# Nanobody variants against ribonuclease VapC

Target, ribonuclease VapC: MILADTSVWIDHFRQVDAELRTIIEHDRLLCHPAVVGELALGSLRDRERVITFLAAQRQAFVATHDEVMTMIDRHGIFSMGIGYTDAHLLASILLDRRAALWTKDKRLQAAAEKAGASLHKPAHPRN

Starting nanobody, numbered sequentially: QVQLVESGGGVVQPGRSLRLSCAASGFTGSYIYSGWYRQAPGKQRELVASIITGNGRTNYADSVKGRFTISRDNSKNTMYLQMNSLKPEDTAVYYCAKLAFVEGGAETYWGQGTQVTVSS

Every structure and effect on binding described here came from computation, not experiment.

## Step 1: G105E

Binder Gly105, in CDR3, lightly touched target Phe13, Leu44 and Arg45. Predicted affinity for G105E was severely compromised, and the starting design remained the incumbent. The variant could not be placed reliably, probably because this site had little room for a side chain.

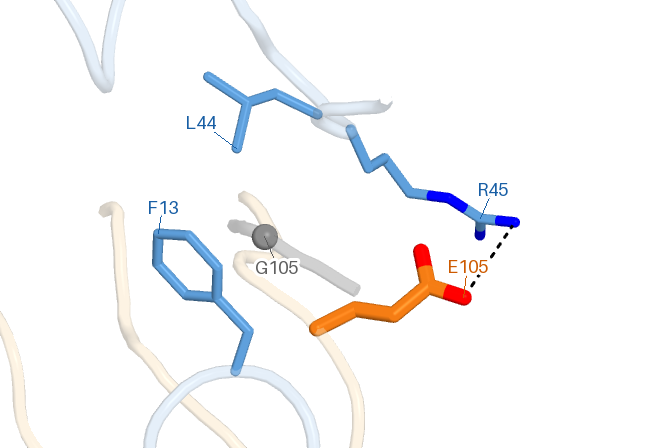
G105E beside target Phe13, Leu44 and Arg45, with the old residue gray, the new one orange and the target's residues blue. The close-ups each come from a single predicted structure, whose polar contacts are dashed; the text counts only contacts that most of the models share.

## Step 2: I52M+L99Y

Binder Ile52 (CDR2) rested on target Phe53, and binder Leu99 (CDR3) on target Asp46 and Arg49. The complex bearing I52M+L99Y was predicted to be looser than the incumbent's, and the pair was dropped. No dependable pose emerged. The bulkier tyrosine may have crowded the interface, but neither replacement was tested alone.

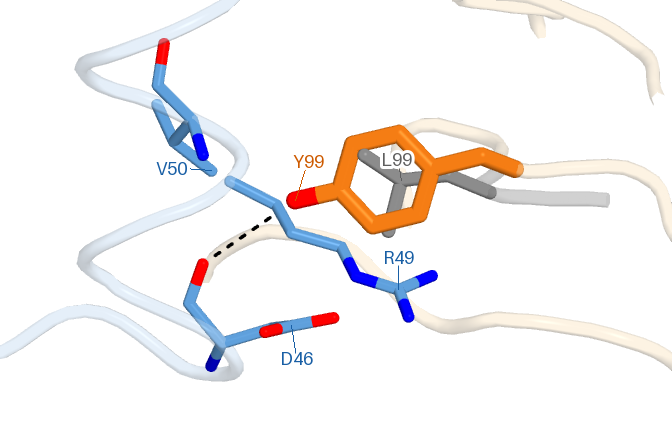
L99Y with target Asp46, Arg49 and Val50.

## Step 3: V102I

Binder Val102, in CDR3, lay against target Arg45. With V102I, modelled binding held about level, and valine stayed. Isoleucine only grazed target Phe13, Val16 and Arg45, while binder Ile52 gained contact with target Ala56. The extra carbon apparently found no pocket to fill.

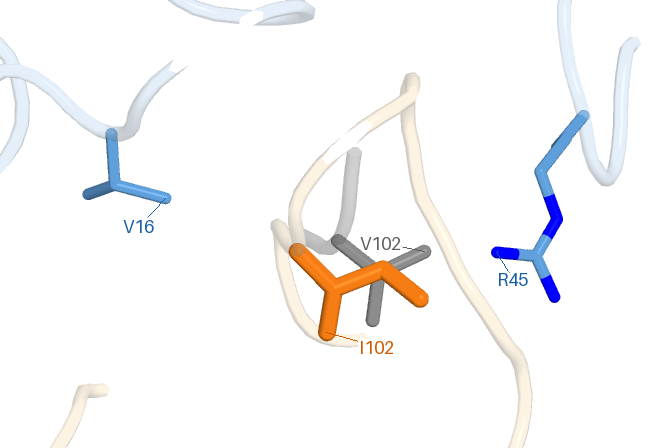
V102I with target Val16 and Arg45.

## Step 4: A106G

Binder Ala106, in CDR3, shared a main-chain hydrogen bond with target Arg45. Predicted affinity for A106G improved, and this variant became the incumbent. Glycine kept the same bond, so the contacts did not explain the gain. Removing the methyl group may have eased the loop's conformation.

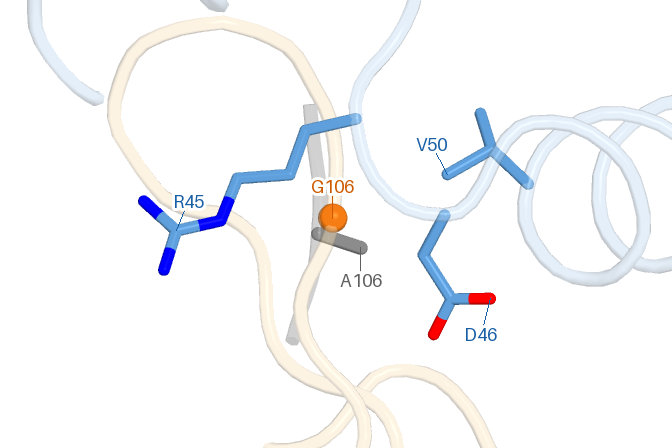
A106G with target Arg45, Asp46 and Val50.

## Step 5: Y33W

Binder Tyr33, in CDR1, had no lasting contact with the target. The complex bearing Y33W was predicted to be about as tight as the incumbent's, and tyrosine stayed. The larger ring brushed target Phe53, probably too lightly to matter.

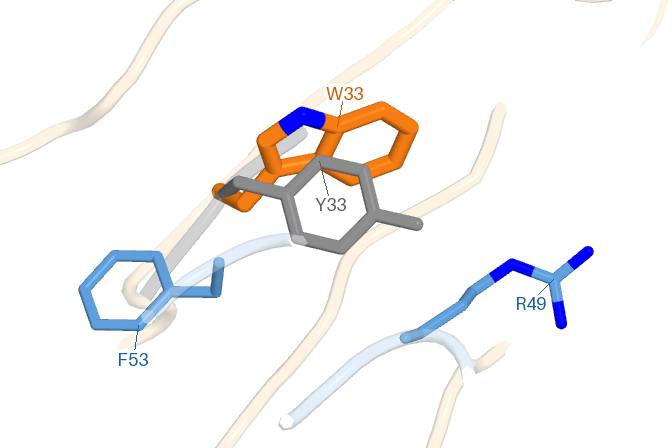
Y33W with target Arg49 and Phe53.

## Step 6: N55R

Binder Asn55, in CDR2, leaned on target Asp27. With N55R, modelled binding improved, and the replacement was carried forward.

Arg55 lay along target His26 and Asp27 and formed a main-chain hydrogen bond with target Glu25. Binder Tyr37, Leu47 and Arg57 gained contact with target Arg49, Thr52 and Asp27, respectively, while binder Ile52 left target Phe53. A long, positive side chain plausibly suited this acidic patch, though the wider rearrangement may also have helped.

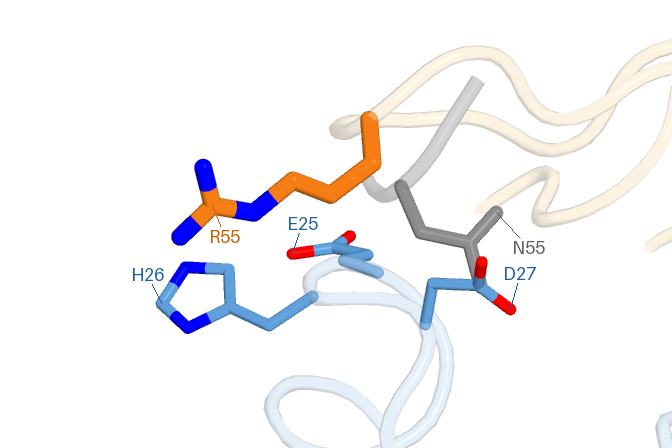
N55R with target Glu25, His26 and Asp27, the old binder laid onto the new pose.

## Step 7: T108E

Binder Thr108, in CDR3, hydrogen-bonded to target Asp46 through backbone and side chain, and touched target Arg49. Predicted affinity for T108E fell sharply, and the incumbent stood.

Glu108 formed a salt bridge with target Arg49 but lost the bonds to Asp46, and packing shifted elsewhere. The new ion pair apparently could not repay the cost of exchanging a hydrogen-bond donor for a negative charge near an aspartate.

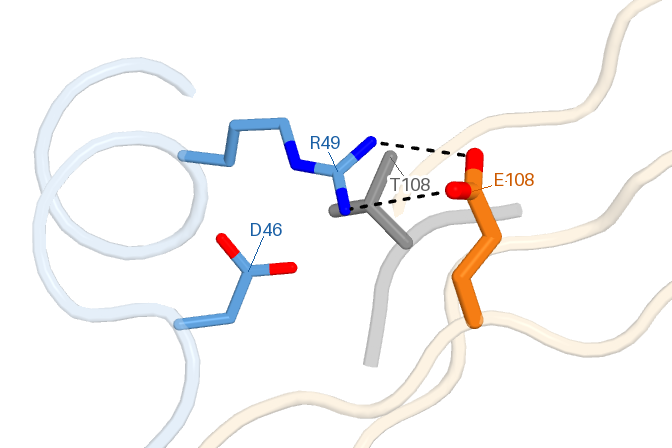
T108E with target Asp46 and Arg49.

## Step 8: I32L+R57S

Binder Ile32 (CDR1) contacted target Arg21 and Phe53. Binder Arg57 (CDR2) formed a salt bridge with target Asp27 and hydrogen bonds with target Gln57 and the Ala56 backbone, while lying against the like-charged target Arg58. The complex bearing I32L+R57S was predicted to be looser, and the incumbent was kept.

Leu32 retained only target Phe53, and Ser57 made no persistent contact. Binder Arg55 traded its bond with target Glu25 for one to the Ala56 backbone. Losing the Arg57 network was a likely cost, although I32L may have contributed.

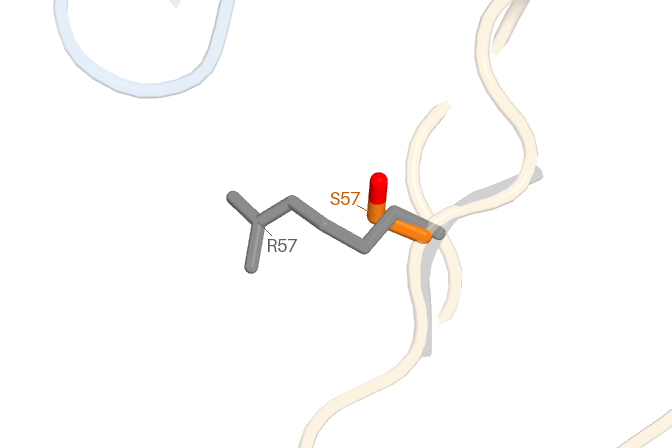
R57S, with the old binder laid onto the new pose and no target residue near enough to draw.

## Step 9: R55D+G104L

Binder Arg55 engaged target Glu25, His26 and Asp27, while binder Gly104 (CDR3) made main-chain hydrogen bonds with target Phe13 and Arg45. With R55D+G104L, modelled binding worsened greatly, and neither replacement was kept. The pose was uncertain. Aspartate may have been repelled by the acidic patch, leucine may have hindered the close approach of CDR3, or both.

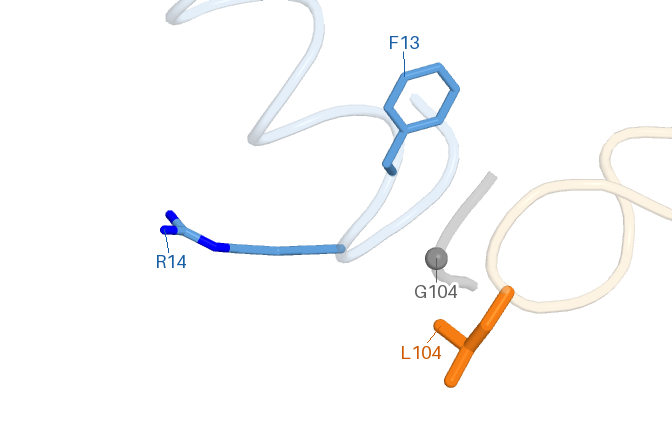
G104L with target Phe13 and Arg14, the variant laid onto the earlier design's pose.

## Step 10: V102Y

Binder Val102 still rested on target Arg45. Predicted affinity for V102Y was heavily compromised, and valine stayed. No trustworthy placement was found. Since isoleucine had been tolerated, the site probably accepted a modest aliphatic group more readily than a large aromatic ring.

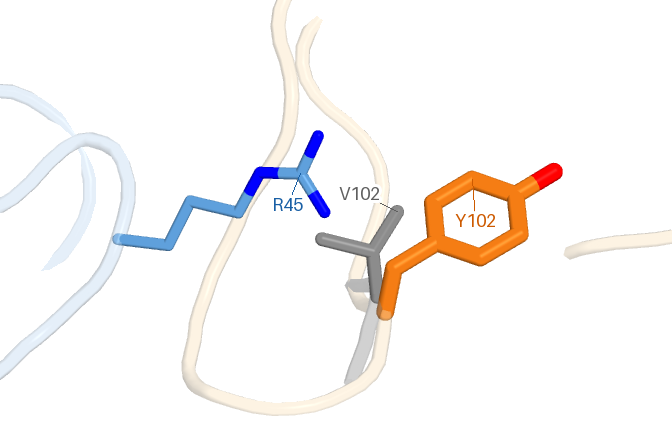
V102Y with target Arg45.

## Step 11: I52T+R57D

Binder Ile52 skimmed target Ile24 and Gln57, and binder Arg57 held its network around target Asp27, Ala56 and Gln57. The complex bearing I52T+R57D was predicted to be looser than the incumbent's, and the pair was set aside.

Neither new residue engaged the target consistently, and binder Arg55 came close to the positive target Arg58. As in step 8, the decline accompanied loss of the salt bridge to target Asp27, which suggested its value without isolating it.

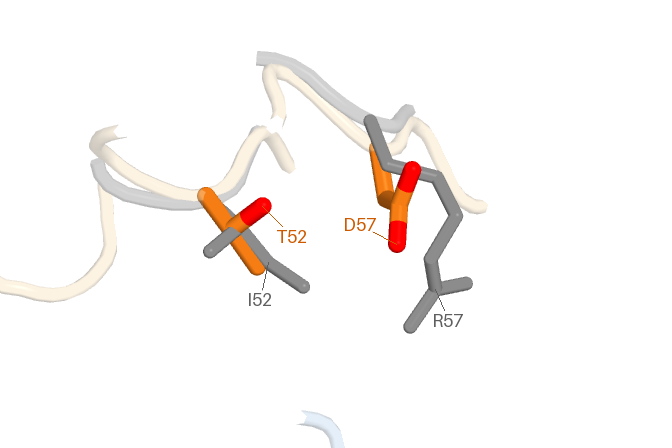
I52T+R57D, with the old binder laid onto the new pose and no target residue near enough to draw.

## Step 12: T28D+Y33W

In CDR1, binder Thr28 made no regular contact, whereas binder Tyr33 by now lay against target Phe53. With T28D+Y33W, modelled binding improved, and both replacements entered the incumbent.

Asp28 also stayed clear of the target, but Trp33 covered target Thr52 and Phe53. Binder Ile32 moved from target Phe53 to Glu25, and binder Tyr37 and Leu99 left target Arg49. Y33W had been neutral in step 5, so either the altered pose now suited a broader ring or Asp28 helped indirectly.

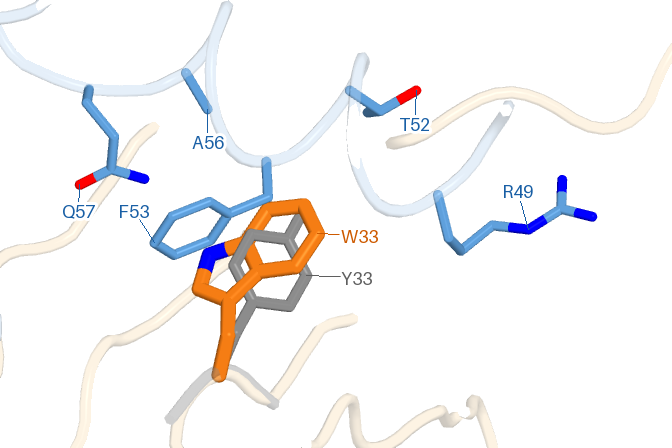
Y33W with target Arg49, Thr52, Phe53, Ala56 and Gln57.

## Step 13: F101Q

Binder Phe101, in CDR3, nestled among target Trp9, His12, Phe13, Ile24 and Phe53. Predicted affinity for F101Q dropped steeply, and phenylalanine stayed.

Gln101 touched only target His12, forming a hydrogen bond, and binder Gly29 and Ser30 lost their backbone bonds to target Arg21. A polar amide was probably a poor substitute for a ring in this largely aromatic pocket.

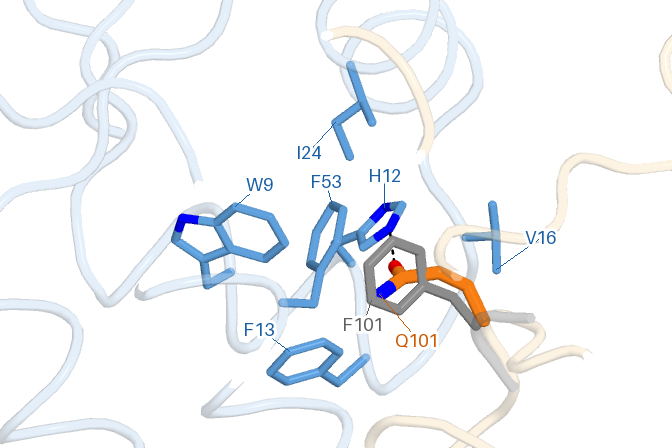
F101Q with target Trp9, His12, Phe13, Val16, Ile24 and Phe53.

## Step 14: I52A+G105S

Binder Ile52 contacted target Ile24, and binder Gly105 just reached target Phe13, Leu44, Arg45 and Val50. The complex bearing I52A+G105S was predicted to be much looser, and the incumbent stood. The model settled on no reliable pose. Given step 1, even serine may have been too large at position 105, although shortening Ile52 could also have cost packing.

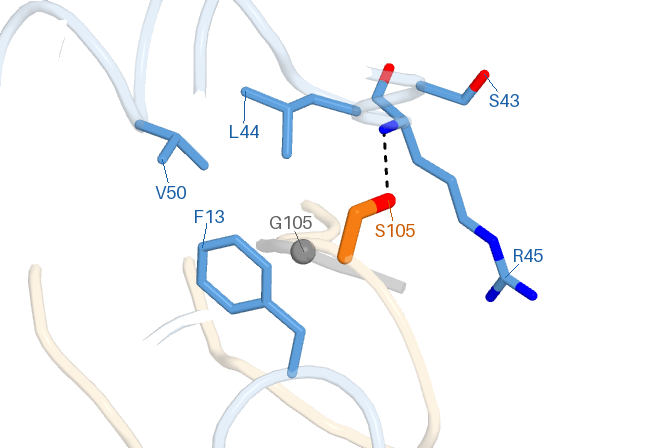
G105S with target Phe13, Ser43, Leu44, Arg45 and Val50.

## Step 15: R57K+G105V

Binder Arg57 still bonded to target Asp27, Ala56 and Gln57, and binder Gly105 kept its light contacts around target Leu44. With R57K+G105V, modelled binding worsened drastically, and both were discarded. New contacts could not be assigned with confidence. Because lysine preserved the charge, crowding by the branched valine seemed the likelier cause.

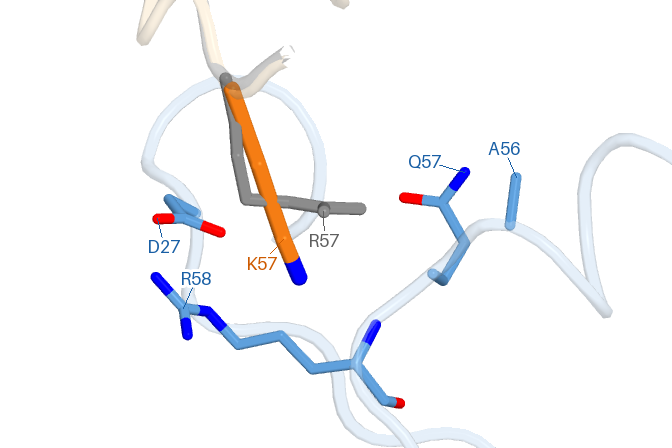
R57K with target Asp27, Ala56, Gln57 and Arg58, the variant laid onto the earlier design's pose.

## Step 16: T53N+G104H

Binder Thr53 (CDR2) grazed target Arg21 and Glu25, and binder Gly104 bonded to the backbones of target Phe13 and Arg45. Predicted affinity for T53N+G104H was greatly reduced, and the incumbent was retained.

His104 kept those bonds, and Asn53 brushed target Ile24 and Glu25. Losses elsewhere included the bond from binder Ser30 to target Arg21, but the contacts hardly explained so large a drop. A side chain at position 104 may have strained a turn suited to glycine.

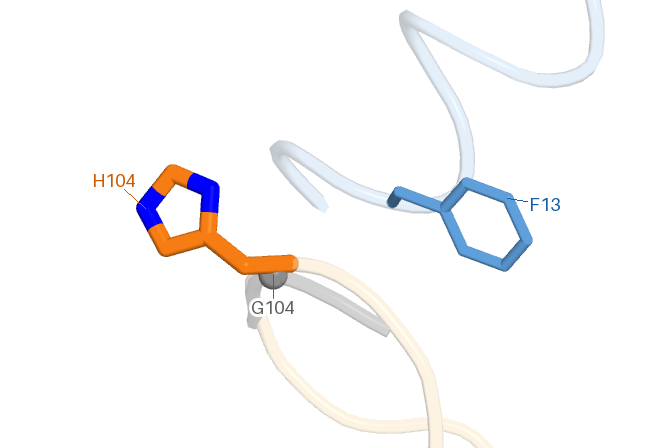
G104H with target Phe13.

## Step 17: I52T+A100V

Binder Ile52 rested on target Ile24, while binder Ala100 (CDR3) had no stable target contact. The complex bearing I52T+A100V was predicted to be tighter, and this variant became the incumbent.

Binder Thr52 hydrogen-bonded to target Gln57, and binder Asn59 to the backbone of target Ala56. Binder Ile32 and Leu99 regained target Phe53 and Arg49, respectively. Val100 stayed off the target but may have steadied CDR3. The new polar bonds plausibly helped, yet neither replacement could be credited alone. Threonine had found no partner alongside R57D in step 11, so its value probably depended on its neighbours.

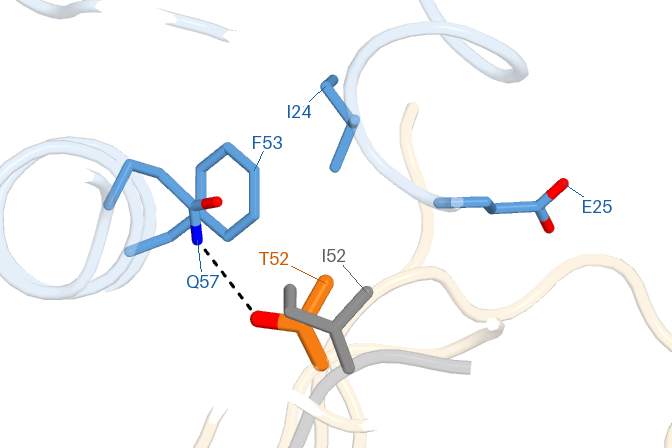
I52T with target Ile24, Glu25, Phe53 and Gln57.

## The best design and what the target favors

The best design carried T28D+Y33W+I52T+N55R+A100V+A106G. It was predicted to bind far better than the start, with a confidently modelled interface.

Final nanobody: QVQLVESGGGVVQPGRSLRLSCAASGFDGSYIWSGWYRQAPGKQRELVASITTGRGRTNYADSVKGRFTISRDNSKNTMYLQMNSLKPEDTAVYYCAKLVFVEGGGETYWGQGTQVTVSS

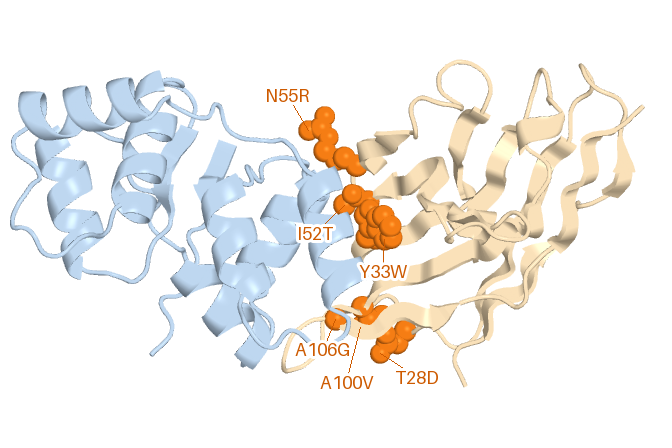
The whole final complex, with the target pale blue, the binder pale orange and side chains that differ from the start as orange spheres.

In CDR3, the predictions favored an aromatic Phe101 in the pocket formed by target Trp9, His12, Phe13, Ile24 and Phe53. They preferred glycines at binder positions 104 to 106, where the backbone bonded to target Phe13 and Arg45. A compact Val102 and an acidic Glu107 (never varied) also engaged target Arg45, while binder Thr108 hydrogen-bonded to target Asp46.

In the other loops, they favored binder Arg55 and Arg57 near target Glu25 and Asp27, and hydrophobic binder Ile32 and Trp33 against target Phe53. The CDR1 backbone held target Arg21, and the small, polar binder Thr52 reached target Gln57. The gains with binder Trp33 and Thr52 came only in paired replacements.

The predictions argued against glutamine at binder position 101, a bulky ring at 102 and an acid at 108, even where a new polar bond formed. Every variant that added a side chain at 104 or 105, or gave up arginine at 55 or 57, also fared worse, although most of that evidence came from pairs.